A phenylalanine on a helix of the target, a DUF952 domain-containing protein from Synechocystis, met all three binding loops of the starting nanobody.

Target sequence: MAIIFHIAEVPQWALAQQRGQYEADSLAEVGFIHGATASQLPKVAHTFYAGRDGLLLLEIDSERLTSQVRWEAPVHPQTIEDINHLNQEVFPHIYGAVNLGAVVSVRPLQWQQEGFNIR

Starting nanobody: DVQLVESGGGSVQAGGSLRLSCAASGKTSSIIVMGWFRQAPGKEREGVAAGTTSGVATYYADSVKGRFTVSLDNAENTVYLQMNSLKPEDTALYYCAASVDPSALGLPEKAFKYWGQGTQVTVSS

Here is the predicted structure of the unmutated complex.
């Protein structure tokens, strides 16, 4: 079982339940949905979402995904020390919609004082 | 359903400074990256600078590092581009752009869903 995580907005997750699959806006924009491992998740959440509310953490079993997962460095890093150790780190990218059967848990991602409660 | 409005463009002599502003309005709550692109006549549009709306991370094209600074004011949904030590080759139409996707911080044009109409910057020698 290879677990990856995705940070979703509450309205987008609600829409996914009506449609039968989850499609982040990035899928149309760059061709994949951005994911993270458990160890990568705290930095991603802080870097992009600090102070935000209305977020959900989707726990995804990548072995149940019908879409391909590719482990890739962020796109076109020229000098990437400003972005999360990108020369040495790869992230899971989901190339297609997330079938709901692959989502093994959904929980609130809440900003509390100076950090998210990621457990 | 997001509108981006740039301001602050103009003419300046080489070595001078300008500060661009971009105000976002509408359904801005999902925006996590804002940035700046530019297009000189006869050239393809290129990324200049971007920052996360959290304020935690920024990214700069090599050609502007050390001269340009991006900053964001989340309370006003506004991104700024401070341009110092301007050169004639910085002359371009500057566009504000916004994205809901983390990949946008590296300035791939396709990751930006929302675009302003542009503000002209002209740097004379």
């Amino acid at each position: 079982m290879a677990i990856i995580f995705h940070i979703a907005e509450v309205p987008q997750w609600a829409l996914a339940q009506q449609r039968g699959q989850y499609e982040a806006d990035s899928l149309a924009e760059v061709g994949f949905i951005h994911g993270a491992t458990a160890s990568q998740l705290p930095k991603v959440a802080h870097t992009f979402y600090a102070g935000r509310d209305g977020l959900l953490l989707l726990e995804i079993d990548s072995e149940r995904l019908t879409s391909q997962v590719r482990w890739e460095a962020p796109v076109h890093p020229q000098t990437i020390e400003d972005i999360n150790h990108l020369n040495q780190e790869v992230f899971p990218h989901i190339y297609g919609a997330v079938n709901l059967g692959a989502v093994v848990s959904v929980r609130p991602l809440q900003w509390q004082q100076e950090g998210f409660n990621i457990r | 359903d997001v509108q981006l409005v740039e301001s602050g463009g103009g003419s300046v002599q080489a070595g001078g400074s300008l500060r661009l502003s971009c105000a976002a309005s509408g359904k801005t709550s999902s925006i996590i990256v804002m940035g700046w692109f530019r297009q000189a006549p006869g050239k393809e549009r290129e990324g200049v600078a971007a920052g996360t709306t959290s304020g935690v991370a920024t990214y700069y094209a090599d050609s502007v590092k050390g001269r340009f600074t991006v900053s964001l004011d989340n309370a006003e949904n506004t991104v700024y581009l401070q341009m110092n030590s301007l050169k004639p080759e910085d002359t371009a139409l500057y566009y504000c752009a916004a994205s809901v996707d983390p990949s946008a911080l590296g300035l791939p044009e396709k990751a930006f869903k929302y675009w302003g109409q542009g503000t002209q910057v002209t740097v004379s020698s």

All structures and binding effects here were predicted by a model, so experiments might show something different. Residues are numbered sequentially along each chain, without an antibody scheme.

That phenylalanine, F48, touched the binder's I32 and V33 in CDR1, T52 in CDR2, and P102 and L105 in CDR3. CDR3 also reached a polar stretch of the target, at D25, S26 and E29. Each step mutated the parent sequence, meaning the best binder up to that point, and was compared with it.

## Step 1: S54Q and S99D

S54Q in CDR2 and S99D in CDR3 weakened predicted binding. Binder S54 had hydrogen-bonded to the backbone of target T47 and rested against A50, while binder S99 had grazed target E29. The variant could not be placed reliably. Glutamine may have been too long, or aspartate repelled by the nearby acid.

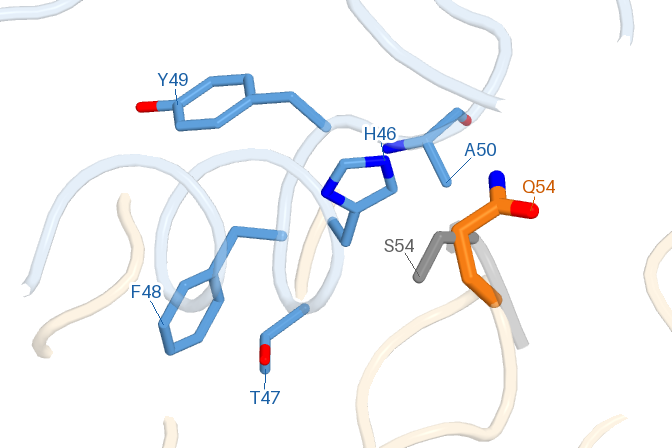
S54Q beside target T47 and A50, with the old side chain gray, the new one orange and target residues blue. Each close-up shows one of several predicted models, with close polar atoms joined by dashes; a bond that most other predictions lack is treated as absent in the text.

## Step 2: S54G

With S54G alone, predicted binding was weaker. Glycine removed the hydroxyl that had reached the backbone of target T47, and probably loosened the loop. Either could have mattered, though no dependable complex was available to check.

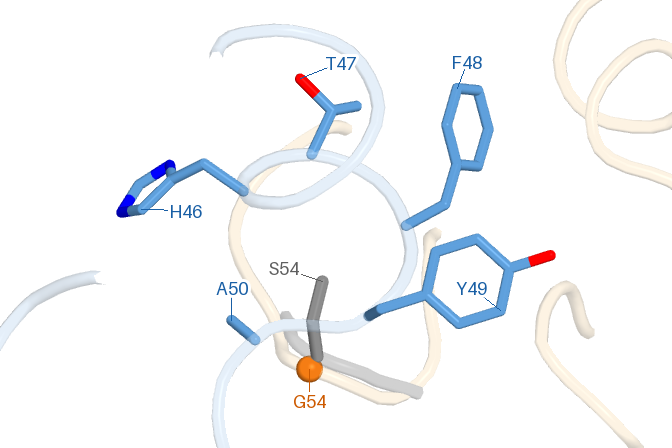
S54G against the target stretch from H46 to A50.

## Step 3: I32N and A111I

Pairing I32N in CDR1 with A111I in CDR3 gave weaker predicted binding. Binder I32 had leaned on target F48 and Y49, whereas binder A111 had only brushed target E29 and V30. The new geometry was uncertain. A polar amide plausibly suited those rings poorly, but neither mutation was isolated.

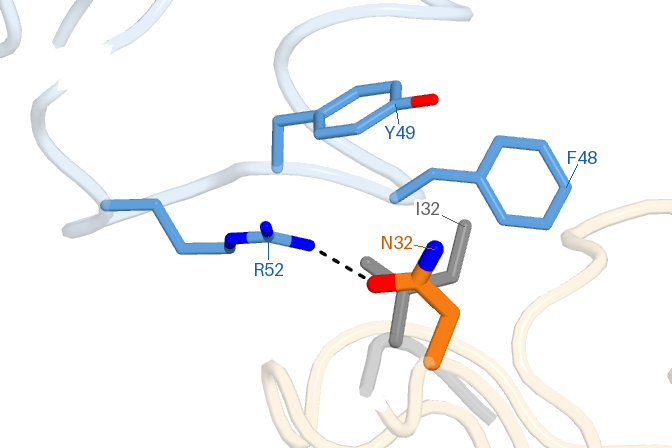
I32N near target F48, Y49 and R52.

## Step 4: T52V and A111Y

T52V and A111Y together made predicted binding weaker. Binder T52 had touched target F48 and hydrogen-bonded to the T47 backbone. Valine has a similar shape but no hydroxyl for that bond. With no trustworthy placement, the bulky tyrosine in CDR3 remained another possible cause.

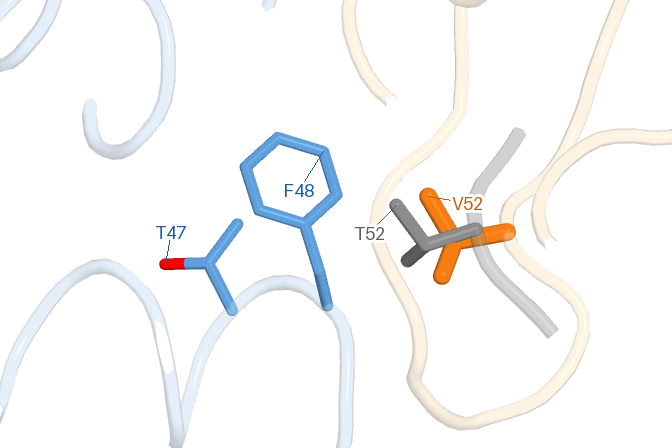
T52V next to target T47 and F48.

## Step 5: S30G

S30G in CDR1 left predicted binding about the same, and the mutation was not kept. Serine and glycine both skimmed target E9 and R52, suggesting that this side chain contributed little at that stage.

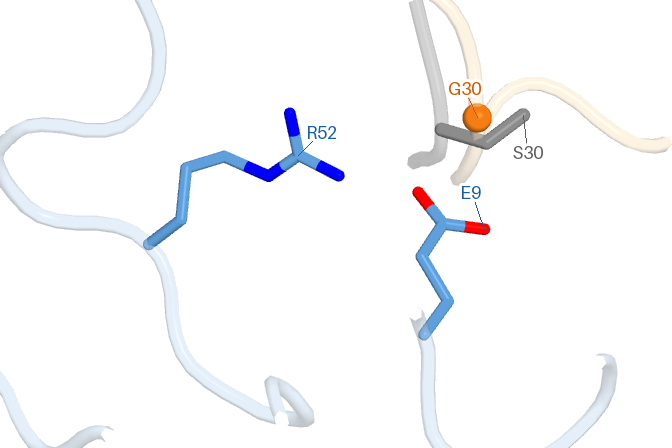
S30G with target E9 and R52.

## Step 6: A57I and L105F

After A57I in CDR2 and L105F in CDR3, predicted binding was weaker. Binder A57 had lain at the fringe of target T47 and D82, and binder L105 against target F48 and I83. Either larger side chain might have crowded the interface, but the variant's placement was too uncertain to tell.

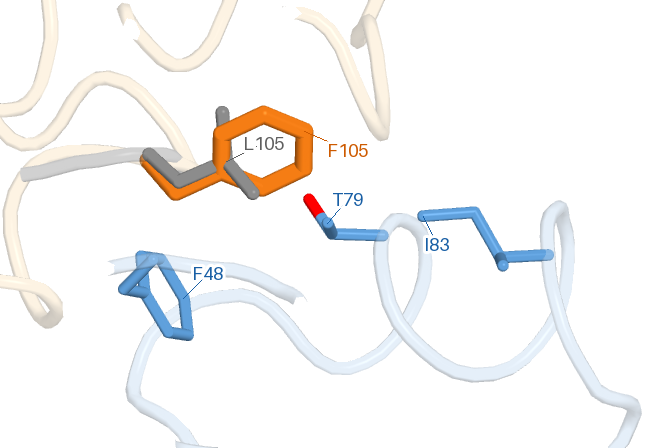
L105F among target F48, T79 and I83.

## Step 7: D101N and K113R

D101N and K113R, both in CDR3, strengthened predicted binding and entered the parent sequence. Binder N101 kept the contact with target S26 and added a hydrogen bond to H34. Where lysine had simply touched target E29, arginine formed salt bridges with both D25 and E29. Elsewhere, binder S103 gained a hydrogen bond to target H34, and binder L105 lost contact with target I83.

Removing a negative charge and offering arginine's broad, positive head both plausibly suited this acidic patch, although their shares could not be separated.

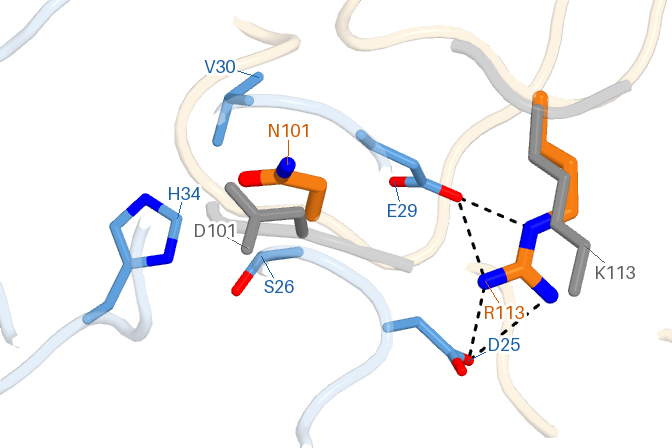
D101N and K113R with target D25, S26, E29 and H34.

## Step 8: N101D and S103R

The reversion N101D, combined with S103R, left predicted binding far weaker. Both replaced residues had hydrogen-bonded to target H34, and the serine had also touched target V75. No reliable complex emerged. The restored negative charge may have been unwelcome, and arginine may have overfilled the serine's space.

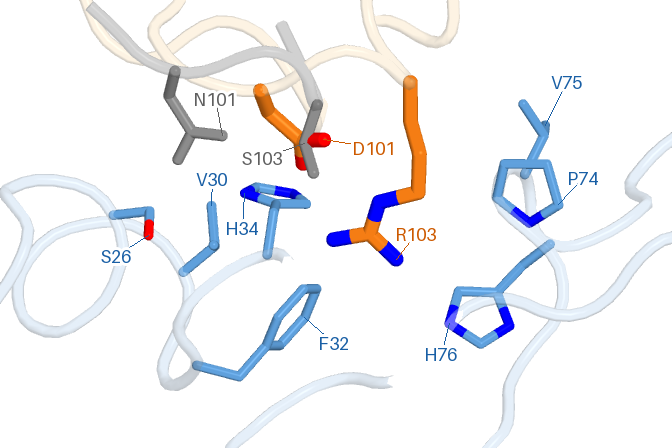
S103R and N101D around target S26, H34 and V75.

## Step 9: S103L and R113K

S103L with the reversion R113K produced weaker predicted binding. Leucine lacked the hydroxyl that had served target H34, and lysine had earlier made no salt bridge to target D25 or E29. Both were plausible costs, though the new contacts could not be established.

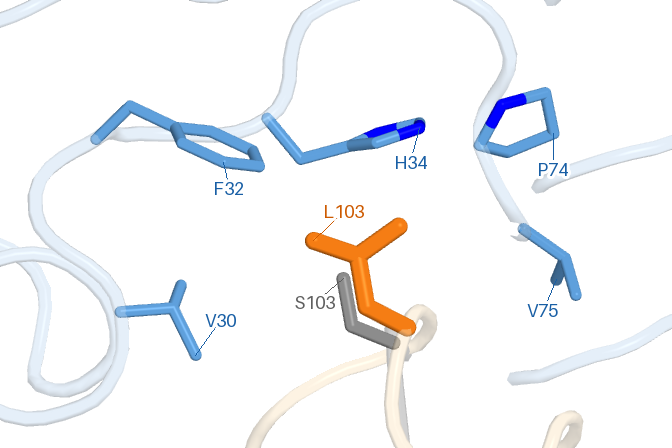
S103L near target V30, H34 and V75.

## Step 10: I32M

On its own, I32M weakened predicted binding. The variant had no convincing placement, but since methionine is also nonpolar, the result suggested that target F48 and Y49 favored isoleucine's compact, branched shape over a flexible chain.

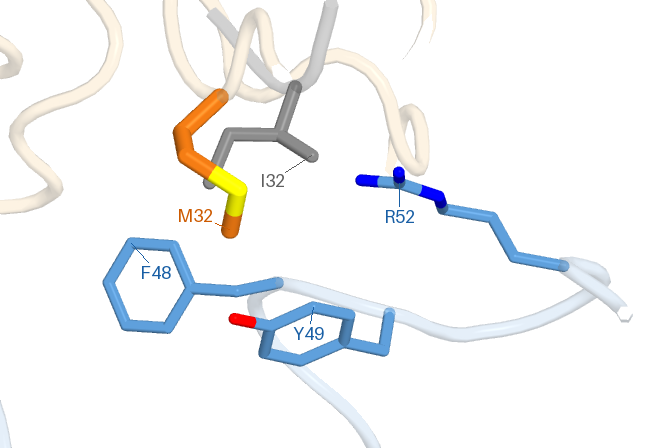
I32M beside target F48 and Y49.

## Step 11: N101G and R113N

For N101G plus R113N, predicted binding was much weaker. Glycine removed the amide that had bonded to target H34, and neutral asparagine could not form salt bridges with target D25 and E29. These losses probably mattered, but the variant's own arrangement stayed unresolved.

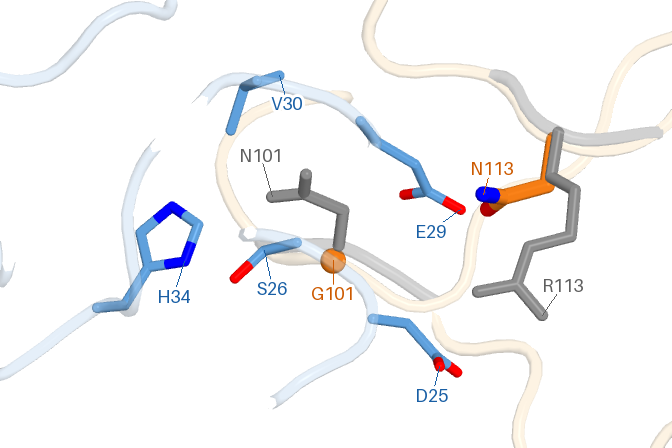
R113N and N101G, laid onto the parent's pose, near target D25, E29 and H34.

## Step 12: P102N and A111F

The CDR3 mutations P102N and A111F sharply weakened predicted binding. Binder P102 had sat against target H34 and F48, while binder A111 had made only glancing contact. No credible complex was obtained. Losing proline may have relaxed the loop; alternatively, bulk at 111 was costly, as every variant enlarging it fared worse, always alongside another mutation.

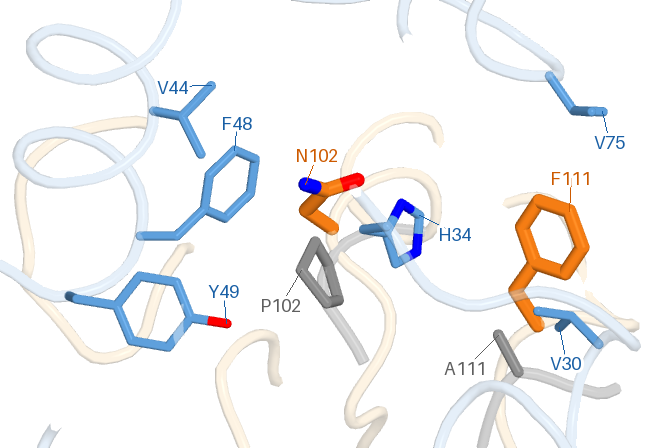
P102N and A111F with target V30, H34 and F48.

## Step 13: S54T

S54T made predicted binding stronger and was carried forward. Threonine preserved the hydrogen bond to the backbone of target T47 and widened the packing from A50 to include T47, F48 and Y49. Meanwhile, binder T52 lost its packing against target T47, as did binder R113 against target E29.

Threonine apparently filled spare room with its methyl group while keeping the short-reach hydroxyl that both glycine and glutamine had lacked.

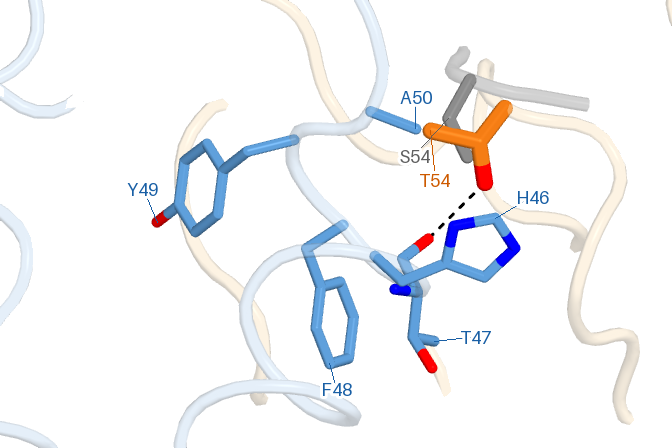
S54T alongside target T47, F48, Y49 and A50.

## Step 14: V100N and P102E

With V100N and P102E in CDR3, predicted binding grew stronger, and both joined the parent sequence. Asparagine replaced valine's nonpolar contact with target D25 by a hydrogen bond. Glutamate retained proline's contacts with target H34 and F48, and also lay against Y49 and hydrogen-bonded to it.

Either mutation could have driven the gain. Proline was evidently replaceable here, and glutamate may have reached a partner that the shorter asparagine of step 12 could not.

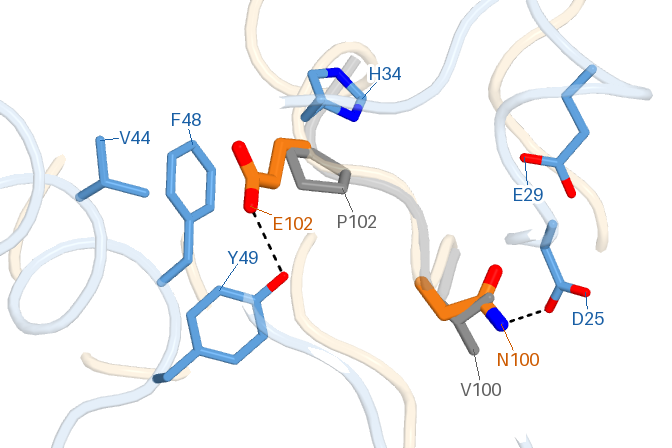
P102E and V100N with target D25, H34, F48 and Y49.

## Step 15: S29P and L105V

S29P in CDR1 and L105V in CDR3 led to weaker predicted binding. Binder position 29 went from a faint contact with target R52 to a backbone hydrogen bond, and valine still touched target F48, as leucine had. The contacts did not explain the decline.

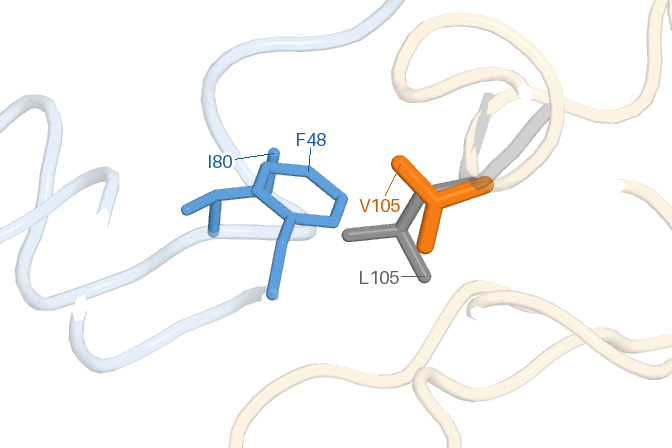
L105V near target F48 and I80.

## Step 16: F112Y

Following F112Y in CDR3, predicted binding was essentially unchanged, so the parent sequence stood. Neither ring made lasting contact with the target, which presumably left the added hydroxyl without a partner there.

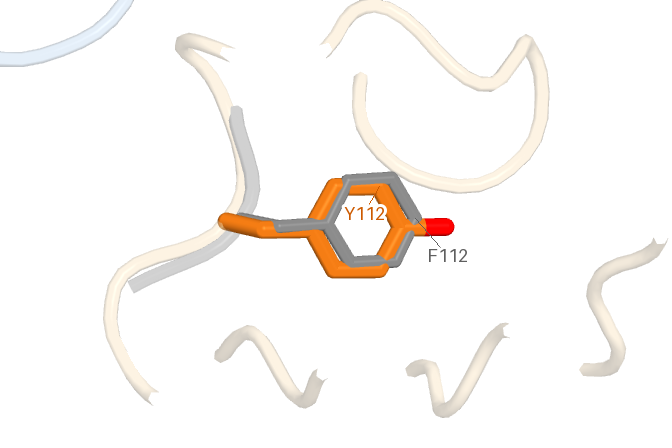
F112Y, with no target residue close enough to be drawn.

## The resulting design

The best design came from step 14 and carried S54T, V100N, D101N, P102E and K113R. Its predicted binding was far stronger than that of the starting nanobody, and its interface was modelled with confidence.

Final nanobody: DVQLVESGGGSVQAGGSLRLSCAASGKTSSIIVMGWFRQAPGKEREGVAAGTTTGVATYYADSVKGRFTVSLDNAENTVYLQMNSLKPEDTALYYCAASNNESALGLPEKAFRYWGQGTQVTVSS

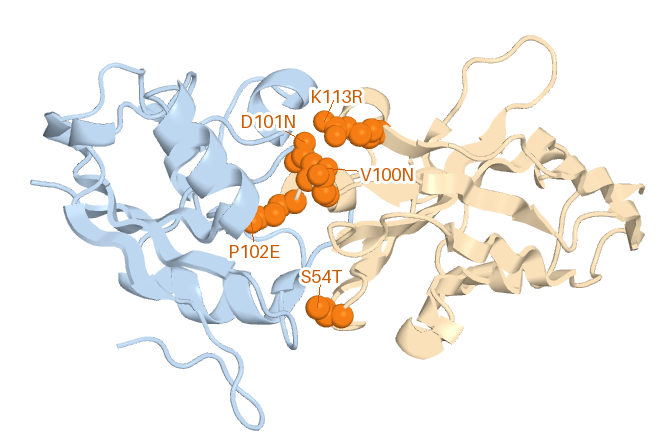
The whole final complex, with the target pale blue, the binder pale orange and side chains that differ from the start as orange spheres.

The predictions favored a binder that enclosed target F48 and supplied polar partners around it. Binder I32, V33 and L105 provided nonpolar cover, with isoleucine preferred over methionine at 32. Threonines at binder positions 52 and 54 combined contact with that ring and hydrogen bonds to the backbone of target T47.

In CDR3, the favored design offered neutral amides at 100 and 101, which in the final model bonded to target D25 and E29, respectively. It also used glutamate at 102 for target Y49, a small serine at 103 for target H34, and arginine at 113 to span target D25 and E29. These preferences all rested on paired mutations.

The predictions argued against stripping the hydroxyl from binder position 54. More tentatively, they disfavored losing it at 52, placing a polar residue at 32, resizing the leucine at 105, adding bulk at 103 or 111, or giving up the amide at 101 and the arginine at 113.